# Side-chain changes in a minibinder against a polyketide cyclase/dehydrase

A phenylalanine that follows a proline in a surface loop is the most distinctive residue of this site on a polyketide cyclase/dehydrase from Pseudomonadota. Nearby lie a largely hydrophobic helix and a second loop flanked by lysines. The binder was a 67-residue minibinder with two helices.

Target sequence: MAITHTIRIGAPSEAVFVLYADVPSWTEWDSQTEDVSLPSGLTQGSAGWLKPCKGPKARIEVTQVRPGRSFTVESRLPFCRMVFGHDLQDDGVQTEATHWVRFTGPLAFLFRRVIGTGIDATLPDTLLGLKRVAEGRQTAR

Starting design: QEEEEEISAEEIEILLRALVELFKEFVEEMREDGEGDEEDAREYMEMFLAMVKEVMRMMAEAEKKSQ

All structures and binding effects described here were computed rather than measured, and they may be mistaken. Each variant was made from, and compared with, the best design at that point, called the parent. Edits always refer to the binder.

## Variant 1

Leu22→Arg + Glu54→Arg was predicted to destabilize the complex. In the parent, Leu22 of helix 1 lay against target Pro78, Phe79 and Leu107, while Glu54 of helix 2 touched target Leu110 and Val114 and formed a salt bridge with Arg113. The variant could not be placed reliably. Either a charge in the hydrophobic patch or repulsion from Arg113 could have been responsible.

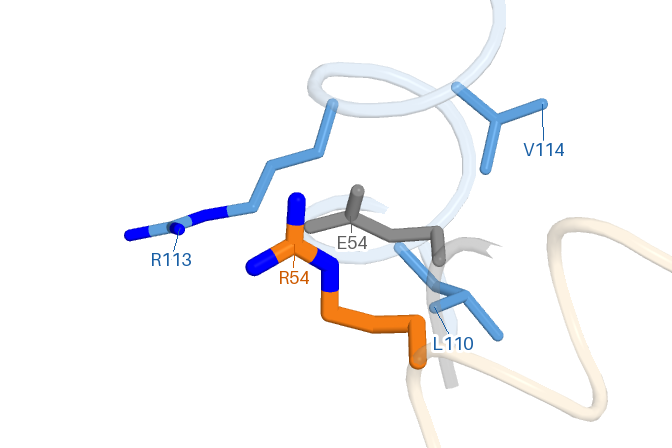
Glu54→Arg beside target Leu110, Arg113 and Val114, with the old side chain in gray, the new one in orange and target residues in blue. Here and below, any dashes link polar atoms that lie close in one sampled model; the text goes by what most predictions agree on, which may be fewer bonds.

## Variant 2

Glu25→Gln was predicted to be neutral. Neither side chain made a lasting contact with the target from this helix 1 position, so removing the charge apparently cost little and gained little. The parent was retained.

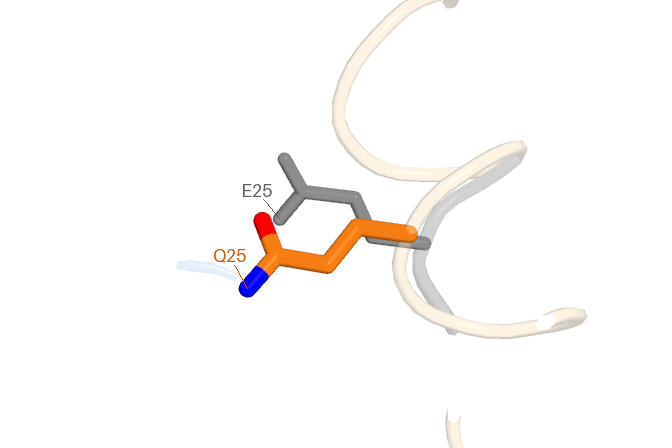
Glu25→Gln, with no target residue close enough to be drawn.

## Variant 3

Gln1→Asp + Ala18→Met + Glu25→Gln was expected to enhance affinity, and the variant became the parent. Ala18 of helix 1 had made no stable contact, whereas the longer methionine reached target Phe79, Pro106 and Leu107. Gln25 now rested on target Pro78, and the terminal residue remained free. Binder Phe26 and Met47 also gained contact with target Phe111, and binder Glu39 paired with target Lys51, although Glu54 left target Val114. The added hydrophobic packing of Met18 was a plausible cause, but that edit was not tested alone.

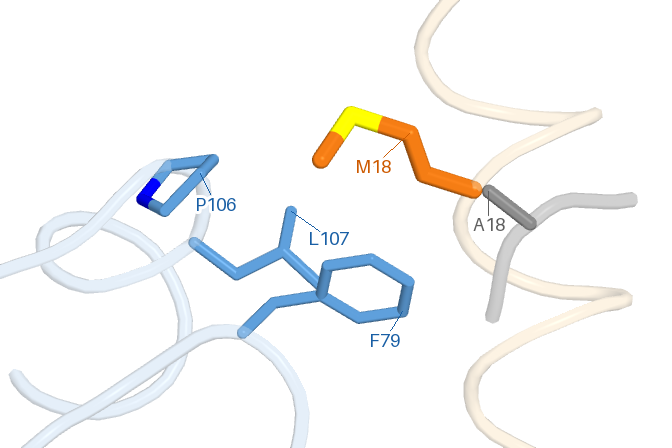
Ala18→Met beside target Phe79, Pro106 and Leu107.

## Variant 4

The prediction for Glu5→Lys + Tyr44→Asn was deleterious. Glu5, in the N-terminal loop, had only grazed target Arg113, and lysine lost that contact. In helix 2, Asn44 still met target Pro56, but without the broad ring that suits packing on proline. Binder Phe26 also lost target Pro78 and Phe111, and Leu22 lost Phe111, suggesting that helix 1 had become less well seated.

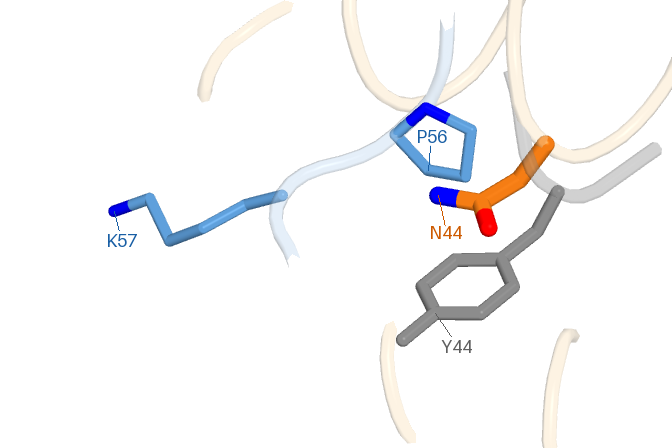
Tyr44→Asn beside target Pro56 and Lys57.

## Variant 5

Glu4→Asp + Asp33→Asn + Glu54→Tyr was expected to reduce affinity. Tyr54 kept the contacts with target Leu110 and Arg113 and added Phe109, but could not form the salt bridge to Arg113. Faint contacts from binder position 4 to Arg113 and from position 33 to target Arg59 also disappeared. The extra aromatic packing may not have compensated for the lost charges.

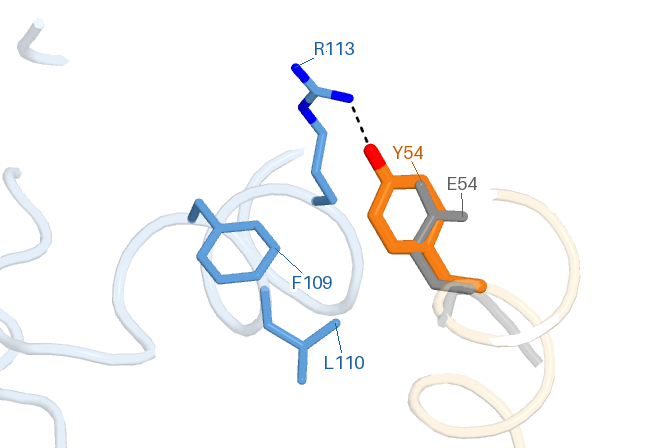
Glu54→Tyr beside target Phe109, Leu110 and Arg113.

## Variant 6

Phe26→Trp + Asp40→Leu + Glu43→Ala was predicted to destabilize the complex severely. In the parent, Asp40 and Glu43 of helix 2 had both paired with target Lys51, packed against Pro56, and formed hydrogen bonds to the backbone of Lys57 and Gly55, respectively. Phe26 had contacted target Pro78 and Phe111. No dependable binding mode remained. Nonpolar side chains could not reproduce those polar interactions, and tryptophan may have been too bulky.

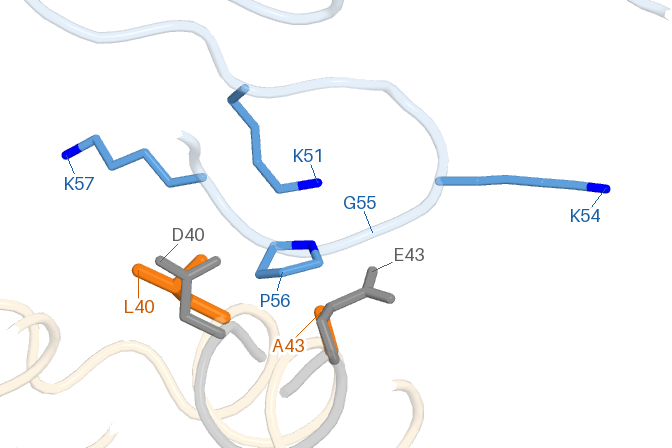
Glu43→Ala and Asp40→Leu beside target Lys51, Lys54, Gly55, Pro56 and Lys57.

## Variant 7

With Glu3→Arg + Met51→Arg, affinity was expected to fall sharply. Glu3 had no persistent target contact, but Met51 of helix 2 had nestled against target Leu110, Phe111 and Val114. The variant's position on the target was uncertain. A charge forced among those hydrophobic side chains was the likelier cause.

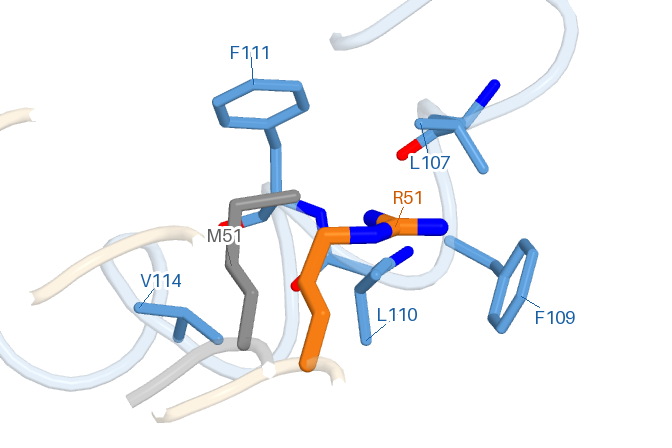
Met51→Arg, with the variant laid onto the parent's pose, beside target Leu107, Phe109, Leu110, Phe111 and Val114.

## Variant 8

Glu4→Gln left the predicted stability of the complex essentially unchanged. The glutamate had merely brushed target Arg113, and glutamine made no regular contact, suggesting that this loop charge contributed little. The edit was not kept.

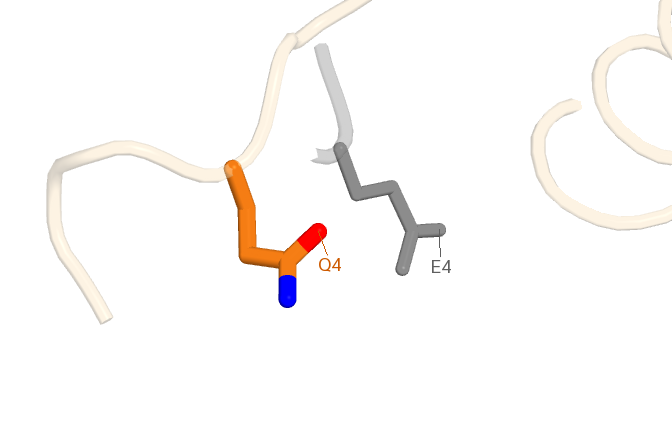
Glu4→Gln, with the parent laid onto the variant's pose and no target residue close enough to be drawn.

## Variant 9

Met51→Asn was predicted to be strongly deleterious. With methionine no longer against target Leu110, Phe111 and Val114, no convincing complex was obtained. Asparagine is short and polar, and probably could neither cover this patch nor satisfy its hydrogen-bonding groups there. This single edit showed that position 51 was sensitive even to an uncharged replacement.

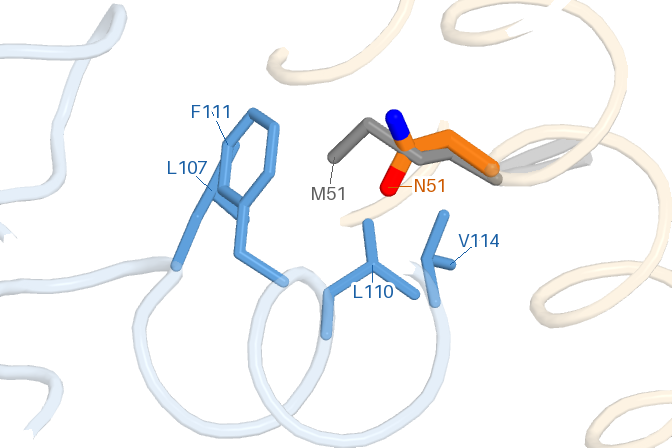
Met51→Asn beside target Leu107, Leu110, Phe111 and Val114.

## Variant 10

Leu19→Val + Asp33→Tyr + Ala50→Asn was expected to lower affinity. Before and after editing, these positions made only marginal contact with target Leu110, Arg59 and Val114, respectively. Binder Tyr44 gained a hydrogen bond to the target Lys57 backbone, but Gln25, Phe26 and Glu39 lost their respective contacts with target Pro78, Phe111 and Lys51. The effect may therefore have been indirect and could not be assigned to one edit.

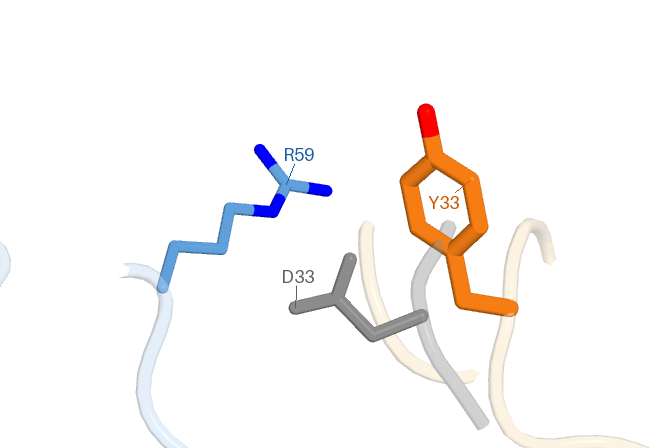
Asp33→Tyr beside target Arg59.

## Variant 11

Ala9→Met was predicted to stabilize the complex and was carried forward. Neither residue, near the start of helix 1, made steady contact with the target, so the contacts did not explain the gain.

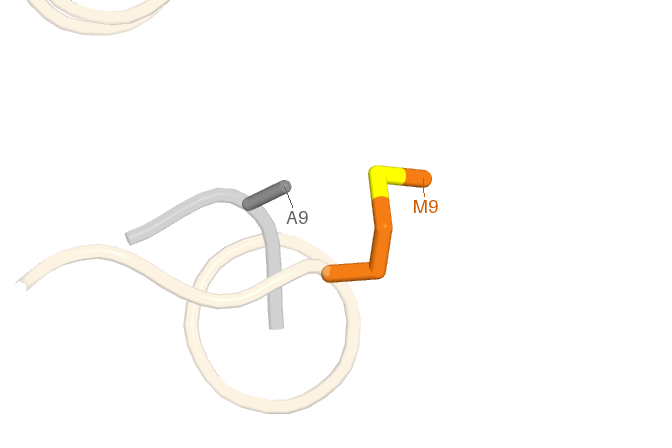
Ala9→Met, with no target residue close enough to be drawn.

## Variant 12

Met51→Leu was expected to reduce affinity substantially. Leucine still contacted target Leu110, Phe111 and Val114. Elsewhere, binder Asp40 lost its salt bridge to target Lys51, and Val114 lost binder Ala50 while gaining Glu54. The branched side chain may have seated helix 2 differently in this parent, although these modest changes hardly accounted for so large an effect.

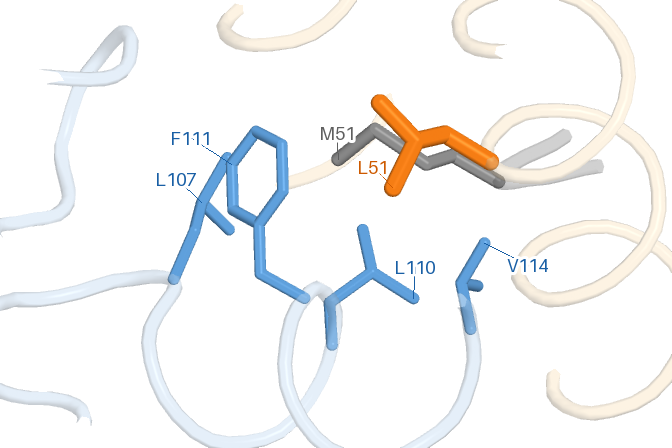
Met51→Leu beside target Leu107, Leu110, Phe111 and Val114.

## Variant 13

Ile14→Gly was predicted to be deleterious. Position 14 had no sustained target contact with either residue. Glycine favors helices poorly, so it may have loosened helix 1 close to the interface residues Leu15 and Met18.

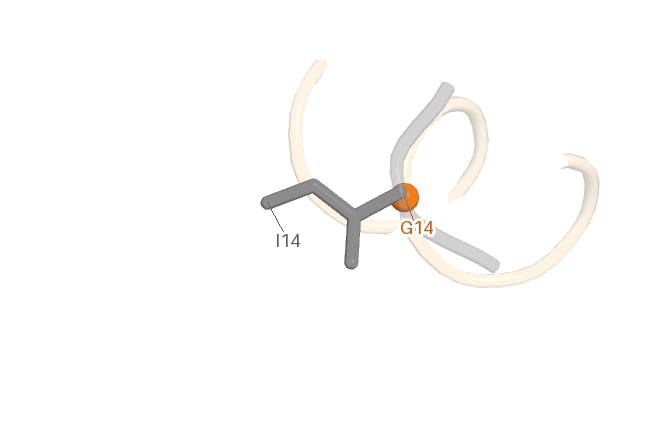
Ile14→Gly, with no target residue close enough to be drawn.

## Variant 14

For Glu6→Gly + Met47→Leu the prediction was beneficial, and both edits passed into the parent. Loop position 6 stayed clear of the target. In helix 2, Leu47 kept methionine's contacts with target Pro56 and Ile115 but no longer reached Phe111. Binder Glu54 gained target Val114 as Ala50 lost it, Leu22 left target Phe79, and Asp40 lost its pairing with target Lys51. The less flexible leucine may have fitted better, but the contacts gave no clear explanation.

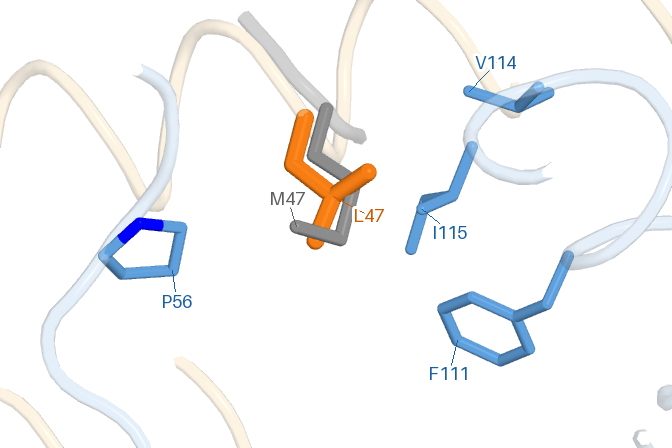
Met47→Leu beside target Pro56, Phe111, Val114 and Ile115.

## Variant 15

Met51→Leu, applied to this new parent, was expected to enhance affinity and was adopted. Leucine again preserved the contacts with target Leu110, Phe111 and Val114. The opposite result in variant 12 had been obtained with Glu6 and Met47 still present. Because positions 47 and 51 lie one helical turn apart, leucine at 47 may have allowed a better fit for leucine at 51.

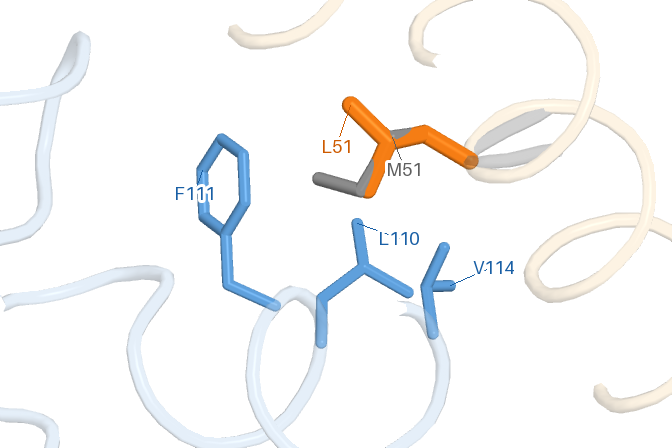
Met51→Leu beside target Leu110, Phe111 and Val114.

## Variant 16

Asp33→Glu + Val55→Ala was predicted to destabilize the complex markedly. Asp33, late in helix 1, had formed a salt bridge with target Arg59 in this parent. Glutamate did not keep it despite having the same charge, and binder Glu29 and Glu32 lost their bridges to Arg59 as well. Ala55 of helix 2 still touched target Leu110, with less surface than valine. Binder Leu22 left target Phe111, while Met58 gained Arg113. Disruption of the acidic cluster, thinner packing, or both could have been responsible.

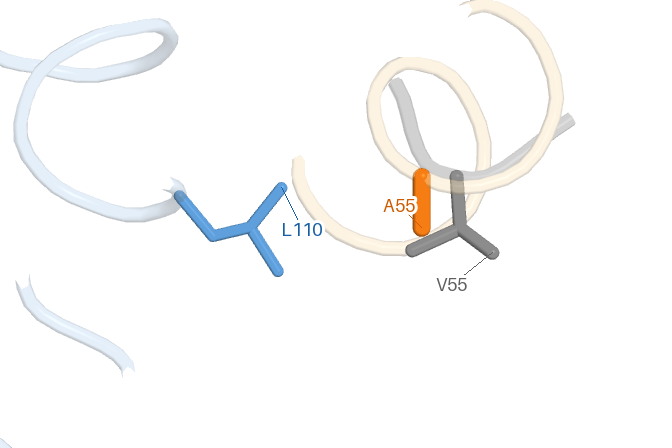
Val55→Ala beside target Leu110.

## Variant 17

Ser8→Thr + Leu22→Val was predicted to be beneficial, giving a new parent. Loop position 8 remained out of contact. Leu22 had lain against target Pro78 and Phe111, whereas valine packed against Pro78 and Phe79. A compact hydrophobic residue may have suited this proline-phenylalanine loop, although its effect was not separated from that of Thr8.

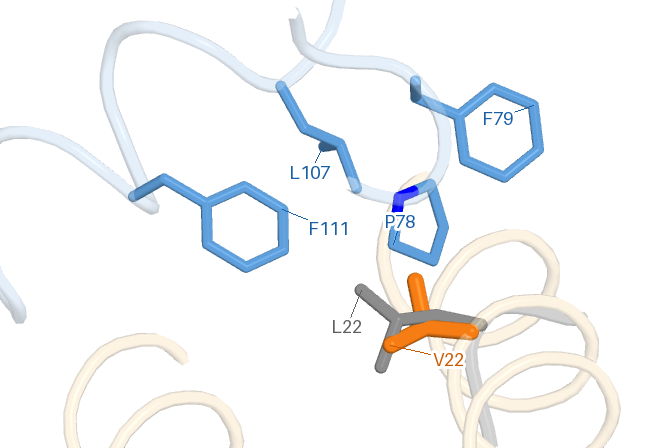
Leu22→Val beside target Pro78, Phe79, Leu107 and Phe111.

## Variant 18

A large loss of affinity was expected from Leu47→Trp + Leu51→Tyr. Leu47 had fitted against target Pro56 and Ile115, and Leu51 against Leu110, Phe111 and Val114. The variant had no well-defined placement on the target. Bulky rings on successive helical turns probably overfilled the space, so hydrophobic character alone appeared insufficient.

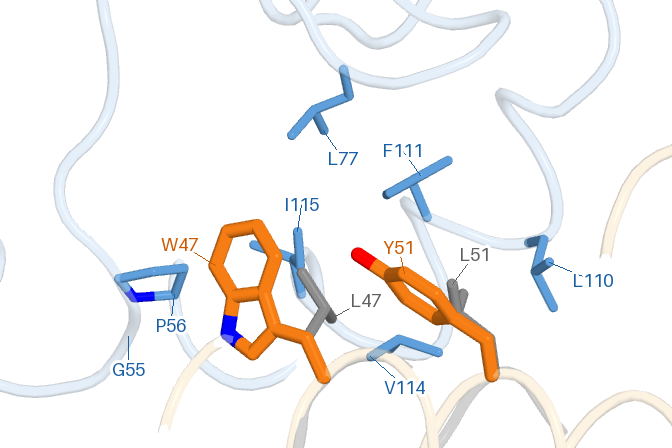
Leu47→Trp and Leu51→Tyr beside target Gly55, Pro56, Leu77, Leu110, Phe111, Val114 and Ile115.

## Variant 19

Glu4→Leu had no appreciable predicted effect. Glutamate had made no stable contact in this parent, and leucine only skimmed target Arg113. As with glutamine earlier, this loop position seemed tolerant, and the parent was retained.

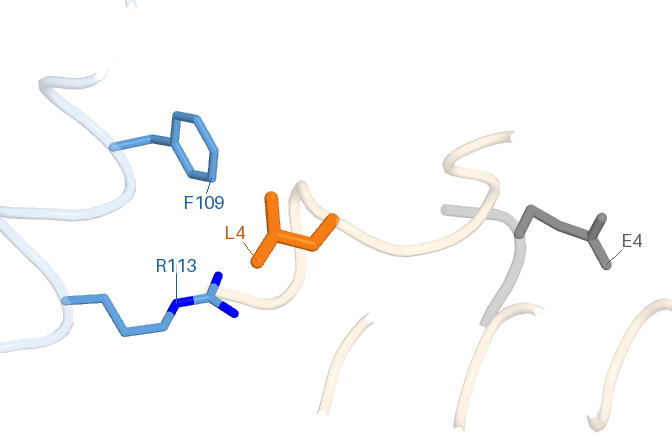
Glu4→Leu, with the parent laid onto the variant's pose, beside target Phe109 and Arg113.

## The best design and the preferences of the site

Variant 17 was the best design overall. It carried Gln1→Asp + Glu6→Gly + Ser8→Thr + Ala9→Met + Ala18→Met + Leu22→Val + Glu25→Gln + Met47→Leu + Met51→Leu. Its interface was modelled with confidence, and its predicted binding was far better than that of the starting design.

Final design: DEEEEGITMEEIEILLRMLVEVFKQFVEEMREDGEGDEEDAREYMELFLALVKEVMRMMAEAEKKSQ

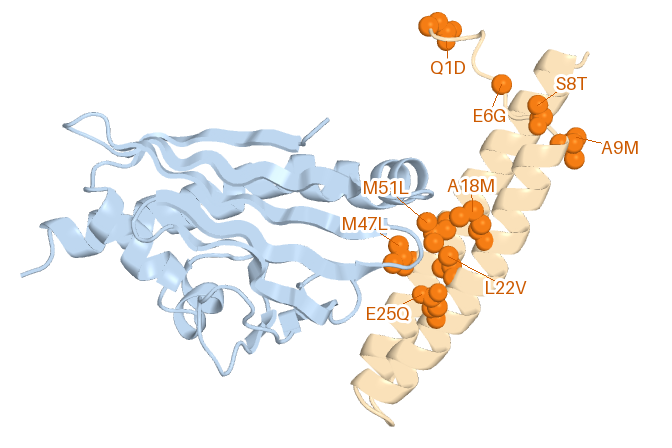
The whole final complex, with the target in pale blue, the binder in pale orange and the side chains that differ from the start as orange spheres.

The predictions favored a hydrophobic center built from moderately sized side chains. On helix 2, binder Leu47 covered target Pro56 and Ile115, and Leu51 covered Leu110, Phe111 and Val114. Leucine was preferred at 51 only in the parent that carried Leu47 and Gly6. Binder Val55 on target Leu110, with Leu15 and Met58 on Phe109, extended this surface. On helix 1, the preferred design set Met18, Val22, Gln25 and Phe26 around the target's Pro78–Phe79 loop.

At the rim, the predictions favored acidic binder residues: Glu54 opposite target Arg113, Asp33 with Glu29 and Glu32 opposite Arg59, and Asp40 and Glu43 bonded to the backbone around Pro56, on which Tyr44 also packed. Most of the evidence for these came from combined edits.

The predictions disfavored polar or charged residues at binder position 51, paired large aromatics at 47 and 51, and glycine at 14. Variants that placed arginine at 22 and 54 or replaced the rim acids also fared worse, while single edits at position 4 of the N-terminal loop offered no predicted gain.